# Fitting a minibinder to a Brevibacillus DUF1934 protein

The binder covers a surface of β-strands and adjoining loops on its target, a DUF1934 domain-containing protein from Brevibacillus. Aromatic and aliphatic side chains lie there among polar and charged ones.

Target sequence: MQDVLLDLHSKQRSGGQLEEVTQRYHSKAVAKPSGWFFSYHESIGDVGEVRTVLKISDAEVTILRQGSLEMKQRFQSGVSTESIYHSPFGRFRMKVHTRRMQVTKEGNRPTAVDISYQLWLNDAYVGEVDLAFQLDWR

Starting binder, 66 residues: MTPAERFLATLDRQLAAGSLDDDFDLEAYREFRRLAESGAPEDEVTVAMARLMYMLGILPDSGARR

The two are predicted to dock like this:
Amino acid sequence: MQDVLLDLHSKQRSGGQLEEVTQRYHSKAVAKPSGWFFSYHESIGDVGEVRTVLKISDAEVTILRQGSLEMKQRFQSGVSTESIYHSPFGRFRMKVHTRRMQVTKEGNRPTAVDISYQLWLNDAYVGEVDLAFQLDWR
Amino acid sequence: MTPAERFLATLDRQLAAGSLDDDFDLEAYREFRRLAESGAPEDEVTVAMARLMYMLGILPDSGARR
């Protein structure tokens, strides 16, 4: 298991509004036949403690959150996927259409993931999201 | 109870308990409440709710805000 700094940058465009989030996590990285797994912890102030796994493969990226939030969301270029999101605020059905997903690698190790997707929540269109992960192998 | 009503009830409970962070966007909260209470179209209420969820860090792709 190896320590990797994970920088997250997210932009959401919804109803003429732009929201941005930037965060840095200390992750543990493990290589498996199915791809690279990056595990990190989030303390979300209004929500609680969440353990998150980012799975990166050439064709697919998955975000799994467990704890105070529970969800599994898969991203794959040109594919629409659905998930159920459980939170202290209720249960939500999310639909994601991945417009573009690109994994950048150095050798066999991912260094960046860029995802552009459209989001629906309980069948209502929310907007578009640009999601970027940067992985700094230490 | 609608998803928006459940969400609002939880937010109200957290506000009353003083559990929300100092940087919580009260303007966005008031707009969401206004839409939910006024009988606005369900998709409009849902978009306002999703904005709050994103700012709270509970959408799939957002991290916690500080």

The binder meets this surface with helix 1, helix 3 and loops, notably its C-terminal loop. All structures and binding outcomes here are computed predictions, not measurements. Each step makes replacements in the baseline, the best binder so far.

## Step 1: G57→V and A64→H

Problem: How do G57→V and A64→H change affinity for the target?

Solution: They are predicted to lower it. In the binder's loop, V57 keeps the backbone hydrogen bond to target R65 and adds contact with target L69, but H64 loses alanine's hold on target Q23 and I44. The pose shifts, and neither replacement can be blamed alone.

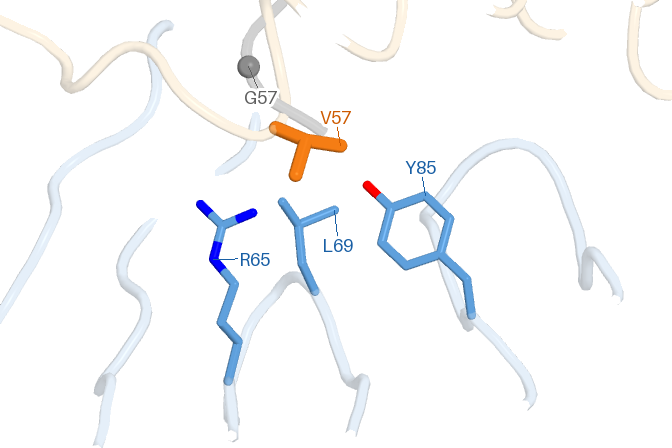
G57→V beside target R65, L69 and Y85, with the old side chain gray, the new one orange and target residues blue. Each close-up shows one of several predicted models, with close polar atoms joined by dashes; the text counts only contacts that most of the models share.

## Step 2: V47→F

Problem: Is V47→F in helix 3 deleterious to binding?

Solution: Yes, it is predicted to be. Valine only grazes the target, whereas phenylalanine rests against target S14 and V126, and binder A64 loses its contacts. The added bulk may disturb how the binder sits.

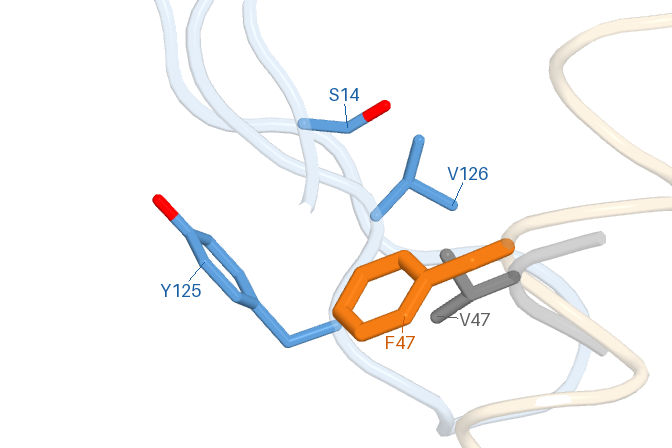
V47→F with target S14, Y125 and V126.

## Step 3: R6→I

Problem: Is the R6→I variant a poorer binder than the baseline?

Solution: No, it is modelled as equivalent and is not kept. Both side chains merely brush target F89 from helix 1, so there is probably little to lose.

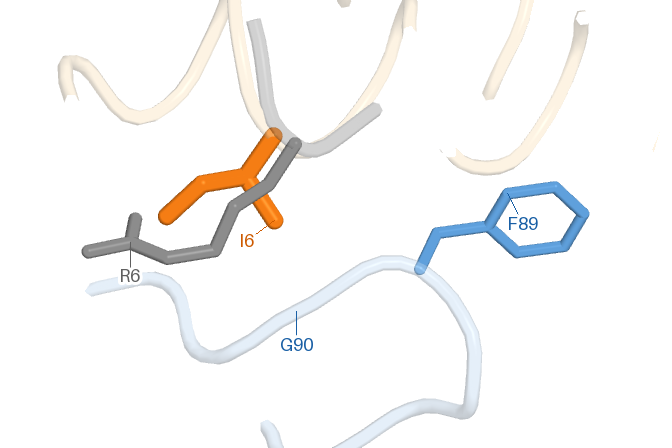
R6→I near target F89 and G90.

## Step 4: M53→L

Problem: Would M53→L in helix 3 disrupt binding?

Solution: No, predicted binding looks undisturbed. Leucine loses target L121 but still meets target F92, suggesting that a shorter hydrophobic side chain suffices. The baseline stands.

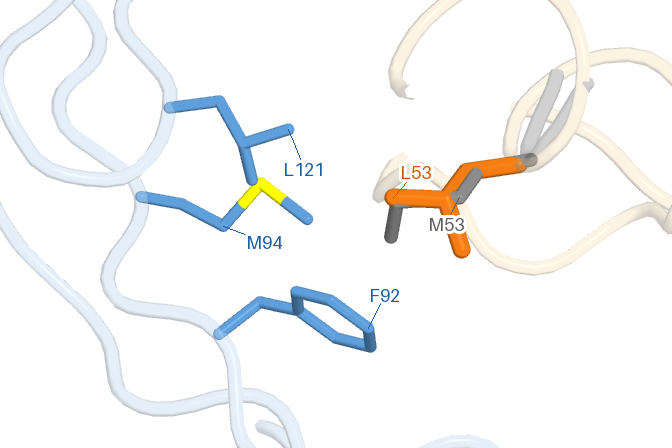
M53→L with target F92, M94 and L121.

## Step 5: T10→S

Problem: Could T10→S in helix 1 cost the binder some grip?

Solution: No, the predicted grip tightens, and this variant becomes the baseline. Serine keeps threonine's contact with target F89 and adds a hydrogen bond to target D46. Without the methyl group, the hydroxyl may turn more easily toward that carboxylate.

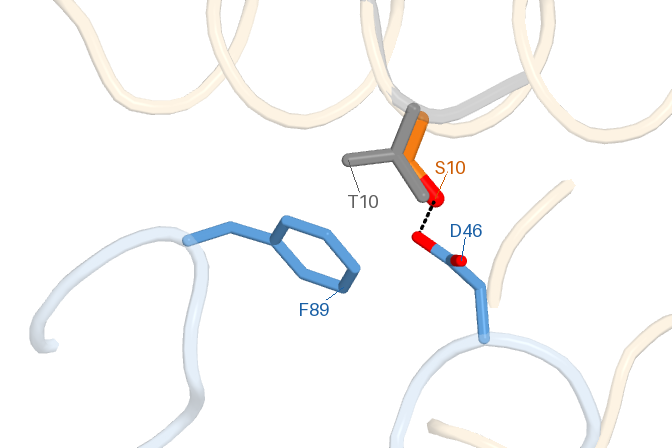
T10→S near target D46 and F89, with the old binder laid onto the new pose.

## Step 6: I58→Q

Problem: How does I58→Q in the loop change affinity?

Solution: Predicted affinity is about unchanged, so the baseline stays. Glutamine gives up target L69 but retains target V47, F89 and the backbone bond to Y85. Its methylene groups may stand in for isoleucine's nonpolar surface.

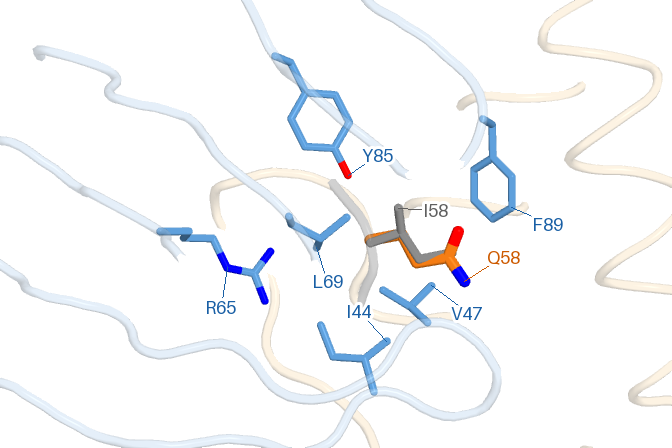
I58→Q among target I44, V47, R65, L69, Y85 and F89.

## Step 7: P60→Y and D61→V

Problem: Is the loop pair P60→Y and D61→V deleterious to binding?

Solution: No, it is computed to be neutral and is not adopted. Y60 keeps target M71 and M94 and trades target Y85 for Q73, V96 and Y117. V61 loses the hydrogen bond to target Y117 and lies against target L8 and L131. Gains and losses may cancel.

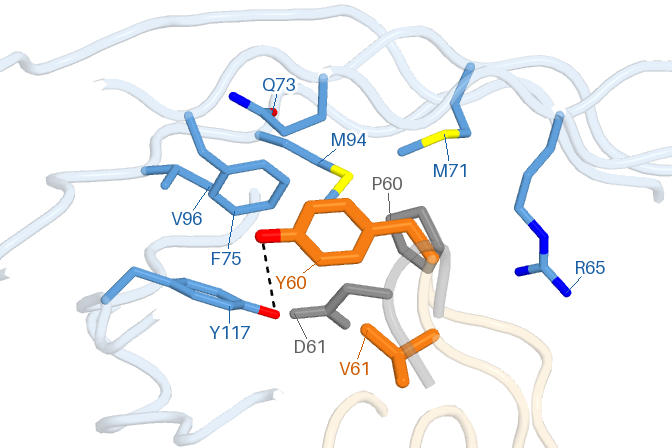
P60→Y and D61→V with target M71, Q73, M94, V96 and Y117.

## Step 8: S62→M

Problem: Is the S62→M variant a poorer binder than the baseline?

Solution: No, it is predicted to be equivalent. This loop serine hardly reaches the target, while methionine contacts target L8, S10 and V21 and bonds through its backbone to target R65. The contacts do not explain why nothing is gained, and serine stays.

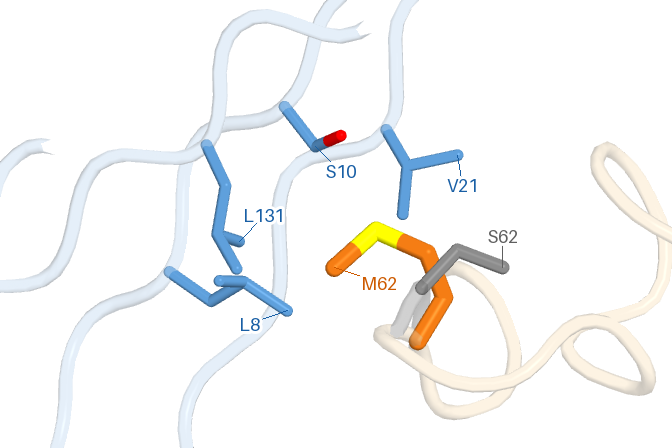
S62→M beside target L8, S10, V21 and L131.

## Step 9: I58→S

Problem: Would I58→S disrupt binding?

Solution: Yes, modelled binding suffers. The backbone bond to target Y85 survives, but packing against target V47, L69 and F89 disappears. Since glutamine is tolerated, serine's small size is a likelier cause than its polarity.

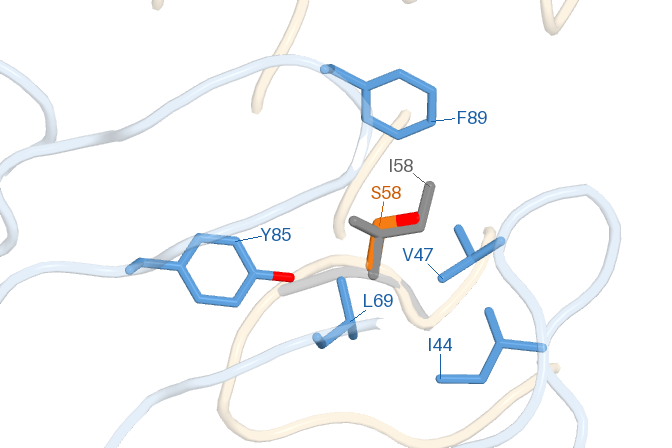
I58→S among target I44, V47, L69, Y85 and F89.

## Step 10: G57→W

Problem: Could G57→W cost the binder some grip?

Solution: Yes, the computed grip loosens. Tryptophan keeps the backbone bond to target R65 and reaches target Y85 and M94, yet binder Y54 loses its hydrogen bond to the backbone of target S10. The loop may need glycine's compactness or its unusual backbone angles.

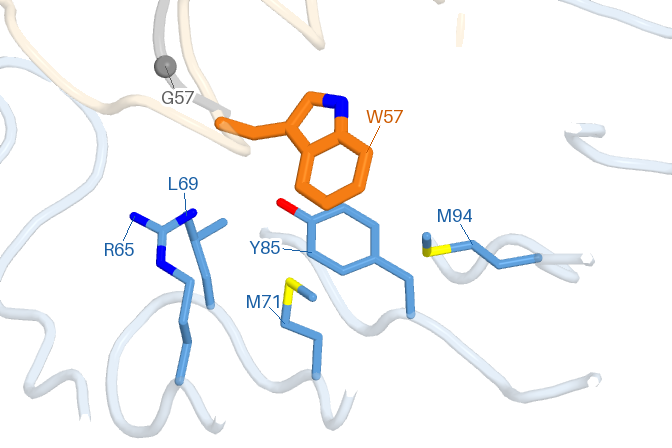
G57→W with target R65, L69, M71, Y85 and M94.

## Step 11: M49→L and R51→I

Problem: How do M49→L and R51→I in helix 3 change affinity?

Solution: They are expected to lower it. L49 meets target F92 as methionine does. I51 touches target S14 and E19 but forfeits arginine's contact with target Q17 and salt bridge to E19. That lost charge pair is a plausible cause, though neither replacement is tested alone.

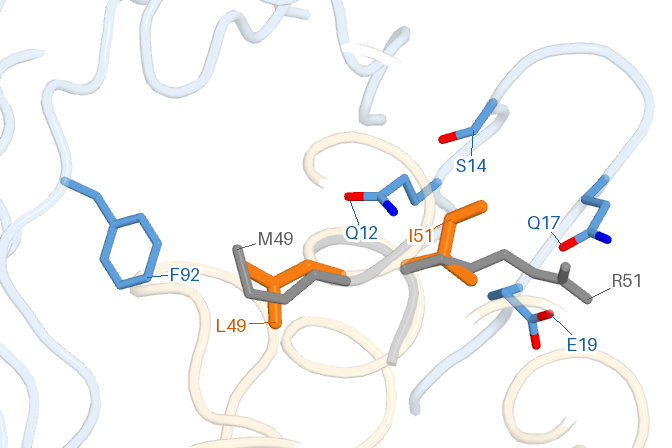
R51→I and M49→L with target S14, Q17, E19 and F92.

## Step 12: M49→A

Problem: Is M49→A deleterious to binding?

Solution: Yes, according to the prediction. Methionine lies against the ring of target F92, whereas alanine makes no lasting contact. A lone methyl group is probably too short to span the gap.

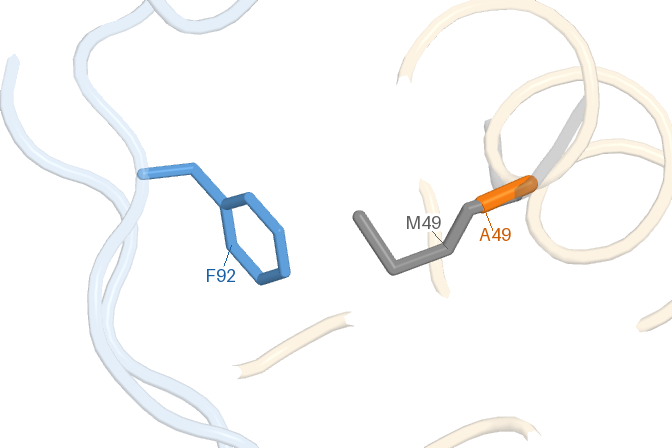
M49→A near target F92.

## Step 13: D61→G

Problem: Is the D61→G variant a poorer binder than the baseline?

Solution: No, it is predicted to bind better and is carried forward. Aspartate hydrogen-bonds to target Y117 and touches target L131; glycine instead bonds through its backbone to target S10. The loop may benefit from added flexibility, or from shedding a charge near nonpolar residues.

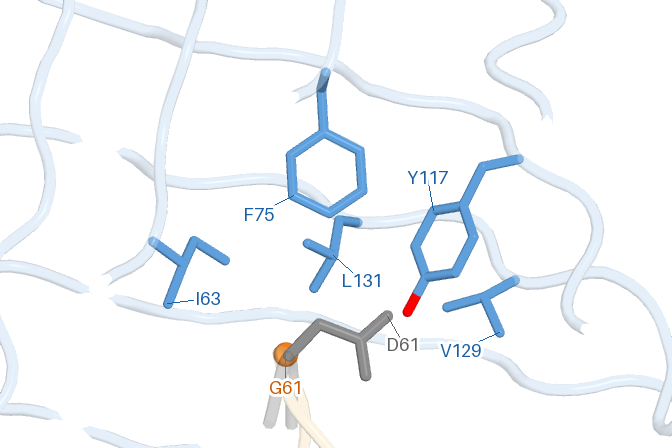
D61→G with target I63, F75, Y117, V129 and L131.

## Step 14: M53→F and Y54→F

Problem: Would M53→F and Y54→F in helix 3 disrupt binding?

Solution: No, they enhance predicted binding, and both join the baseline. M53 by now contacts only target F92, while F53 also reaches target F89 and L121, a hydrophobic cluster suited to an aromatic ring. F54 gives up tyrosine's hydrogen bonds to target S10 and K11 but lies across the target's strands at S10 to Q12 and E19 to V21. Broader packing may explain the gain, though the credit cannot be divided.

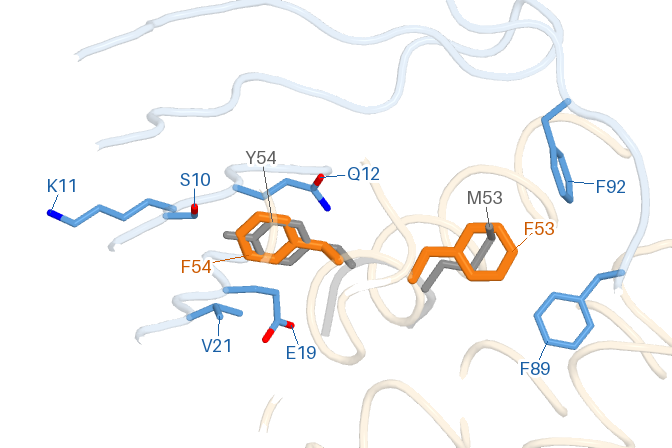
Y54→F and M53→F with target S10, K11, Q12, E19, V21, F89 and F92.

## Step 15: Q14→K and V47→L

Problem: Could Q14→K and V47→L cost the binder some grip?

Solution: Yes, the modelled grip loosens. In helix 1, K14 still touches target D46, but binder S10 and R13 lose their hydrogen bond and salt bridge to it. L47 presses on target V126, which valine only skims. Either the lost bonds or the extra bulk could be responsible.

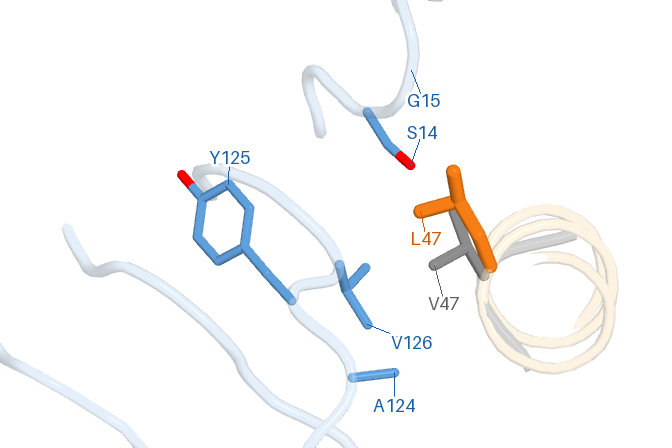
V47→L near target S14, A124, Y125 and V126.

## Step 16: I58→M

Problem: How does I58→M change affinity?

Solution: It is predicted to make little difference and is not kept. Methionine preserves contact with target V47, L69 and Y85, adds target F89 and drops a backbone bond to target R65. It seems large enough to do isoleucine's job.

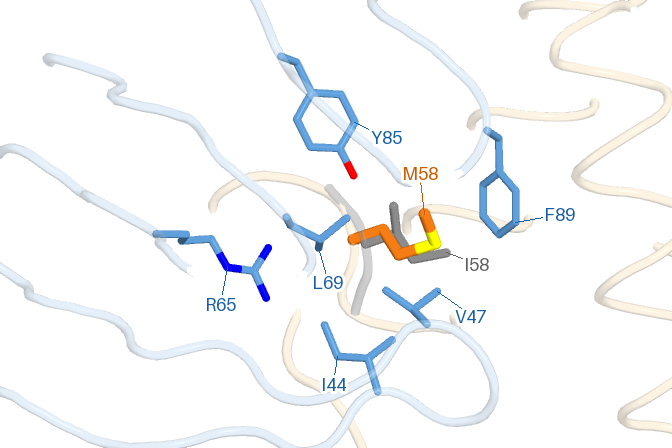
I58→M among target I44, V47, R65, L69, Y85 and F89.

## Step 17: P60→V and S62→R

Problem: Is the pair P60→V and S62→R deleterious to binding?

Solution: Yes, it is computed to be. V60 exchanges proline's partners, target M71 and M94, for target L131. Unlike the barely engaged serine, R62 rests on target Q23 and makes backbone bonds to target Y25 and E42. The loop appears to take a less favorable path, for which either replacement could account.

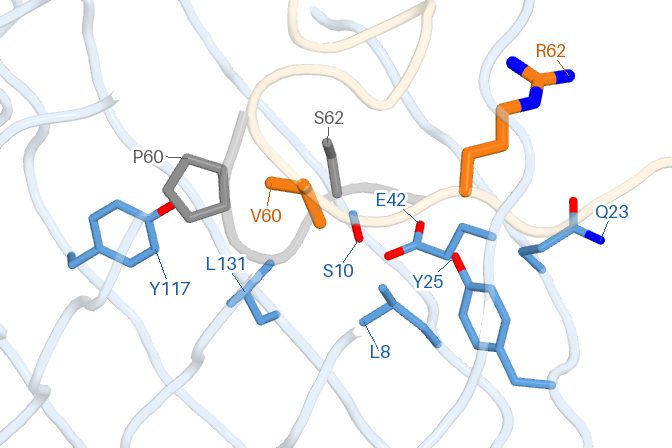
P60→V and S62→R with target Q23, Y25, E42 and L131.

## Step 18: D43→S and G57→D

Problem: Is the variant with D43→S and G57→D a poorer binder than the baseline?

Solution: Yes, it is predicted to be poorer. Position 43 in helix 3 scarcely meets target A124 either way. D57 keeps the backbone bond to target R65, adds a salt bridge to it and touches target I44, but sits near negatively charged target E42. Repulsion may contribute, though losing glycine is common to all the variants at position 57.

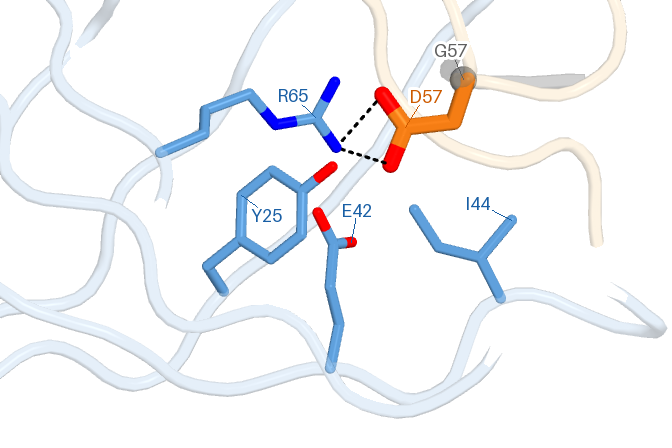
G57→D beside target Y25, E42, I44 and R65.

## The resulting design

The best design carries T10→S, M53→F, Y54→F and D61→G. It is predicted to bind far better than the start, with a confidently modelled interface.

Final sequence: MTPAERFLASLDRQLAAGSLDDDFDLEAYREFRRLAESGAPEDEVTVAMARLFFMLGILPGSGARR

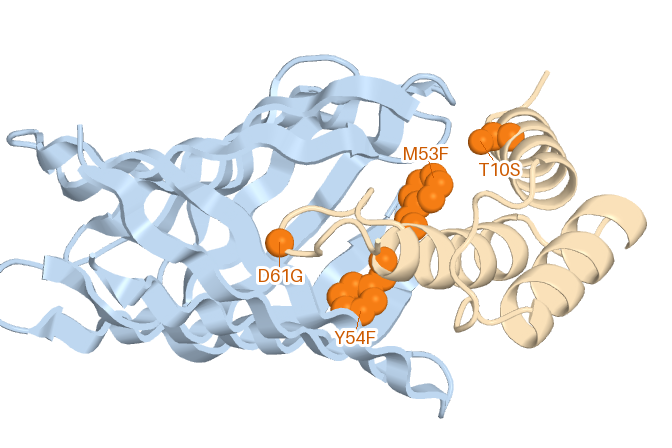
The final complex, with the target pale blue, the binder pale orange and side chains that differ from the start as orange spheres.

## What this target wants from a binder

In helix 1, the predictions favor serine at position 10, which joins binder R13 and Q14 around target D46 while binder F7 covers target F89.

In helix 3, they favor a long hydrophobic side chain at 49 for target F92, and phenylalanines together at 53 and 54 for the hydrophobic cluster and the strands. Arginine at 51, paired with target E19, appears worth keeping.

In the C-terminal loop, they favor glycine at 57 and 61, and enough side chain at 58 to reach target V47, as isoleucine, methionine and glutamine provide. Position 60 seems best kept against target M71 and M94.

The predictions argue against shrinking 49 or 58, enlarging 47 or giving 57 a side chain, and more tentatively against disturbing the bonds to target D46 and E19. Extra contacts alone do not ensure better predicted binding.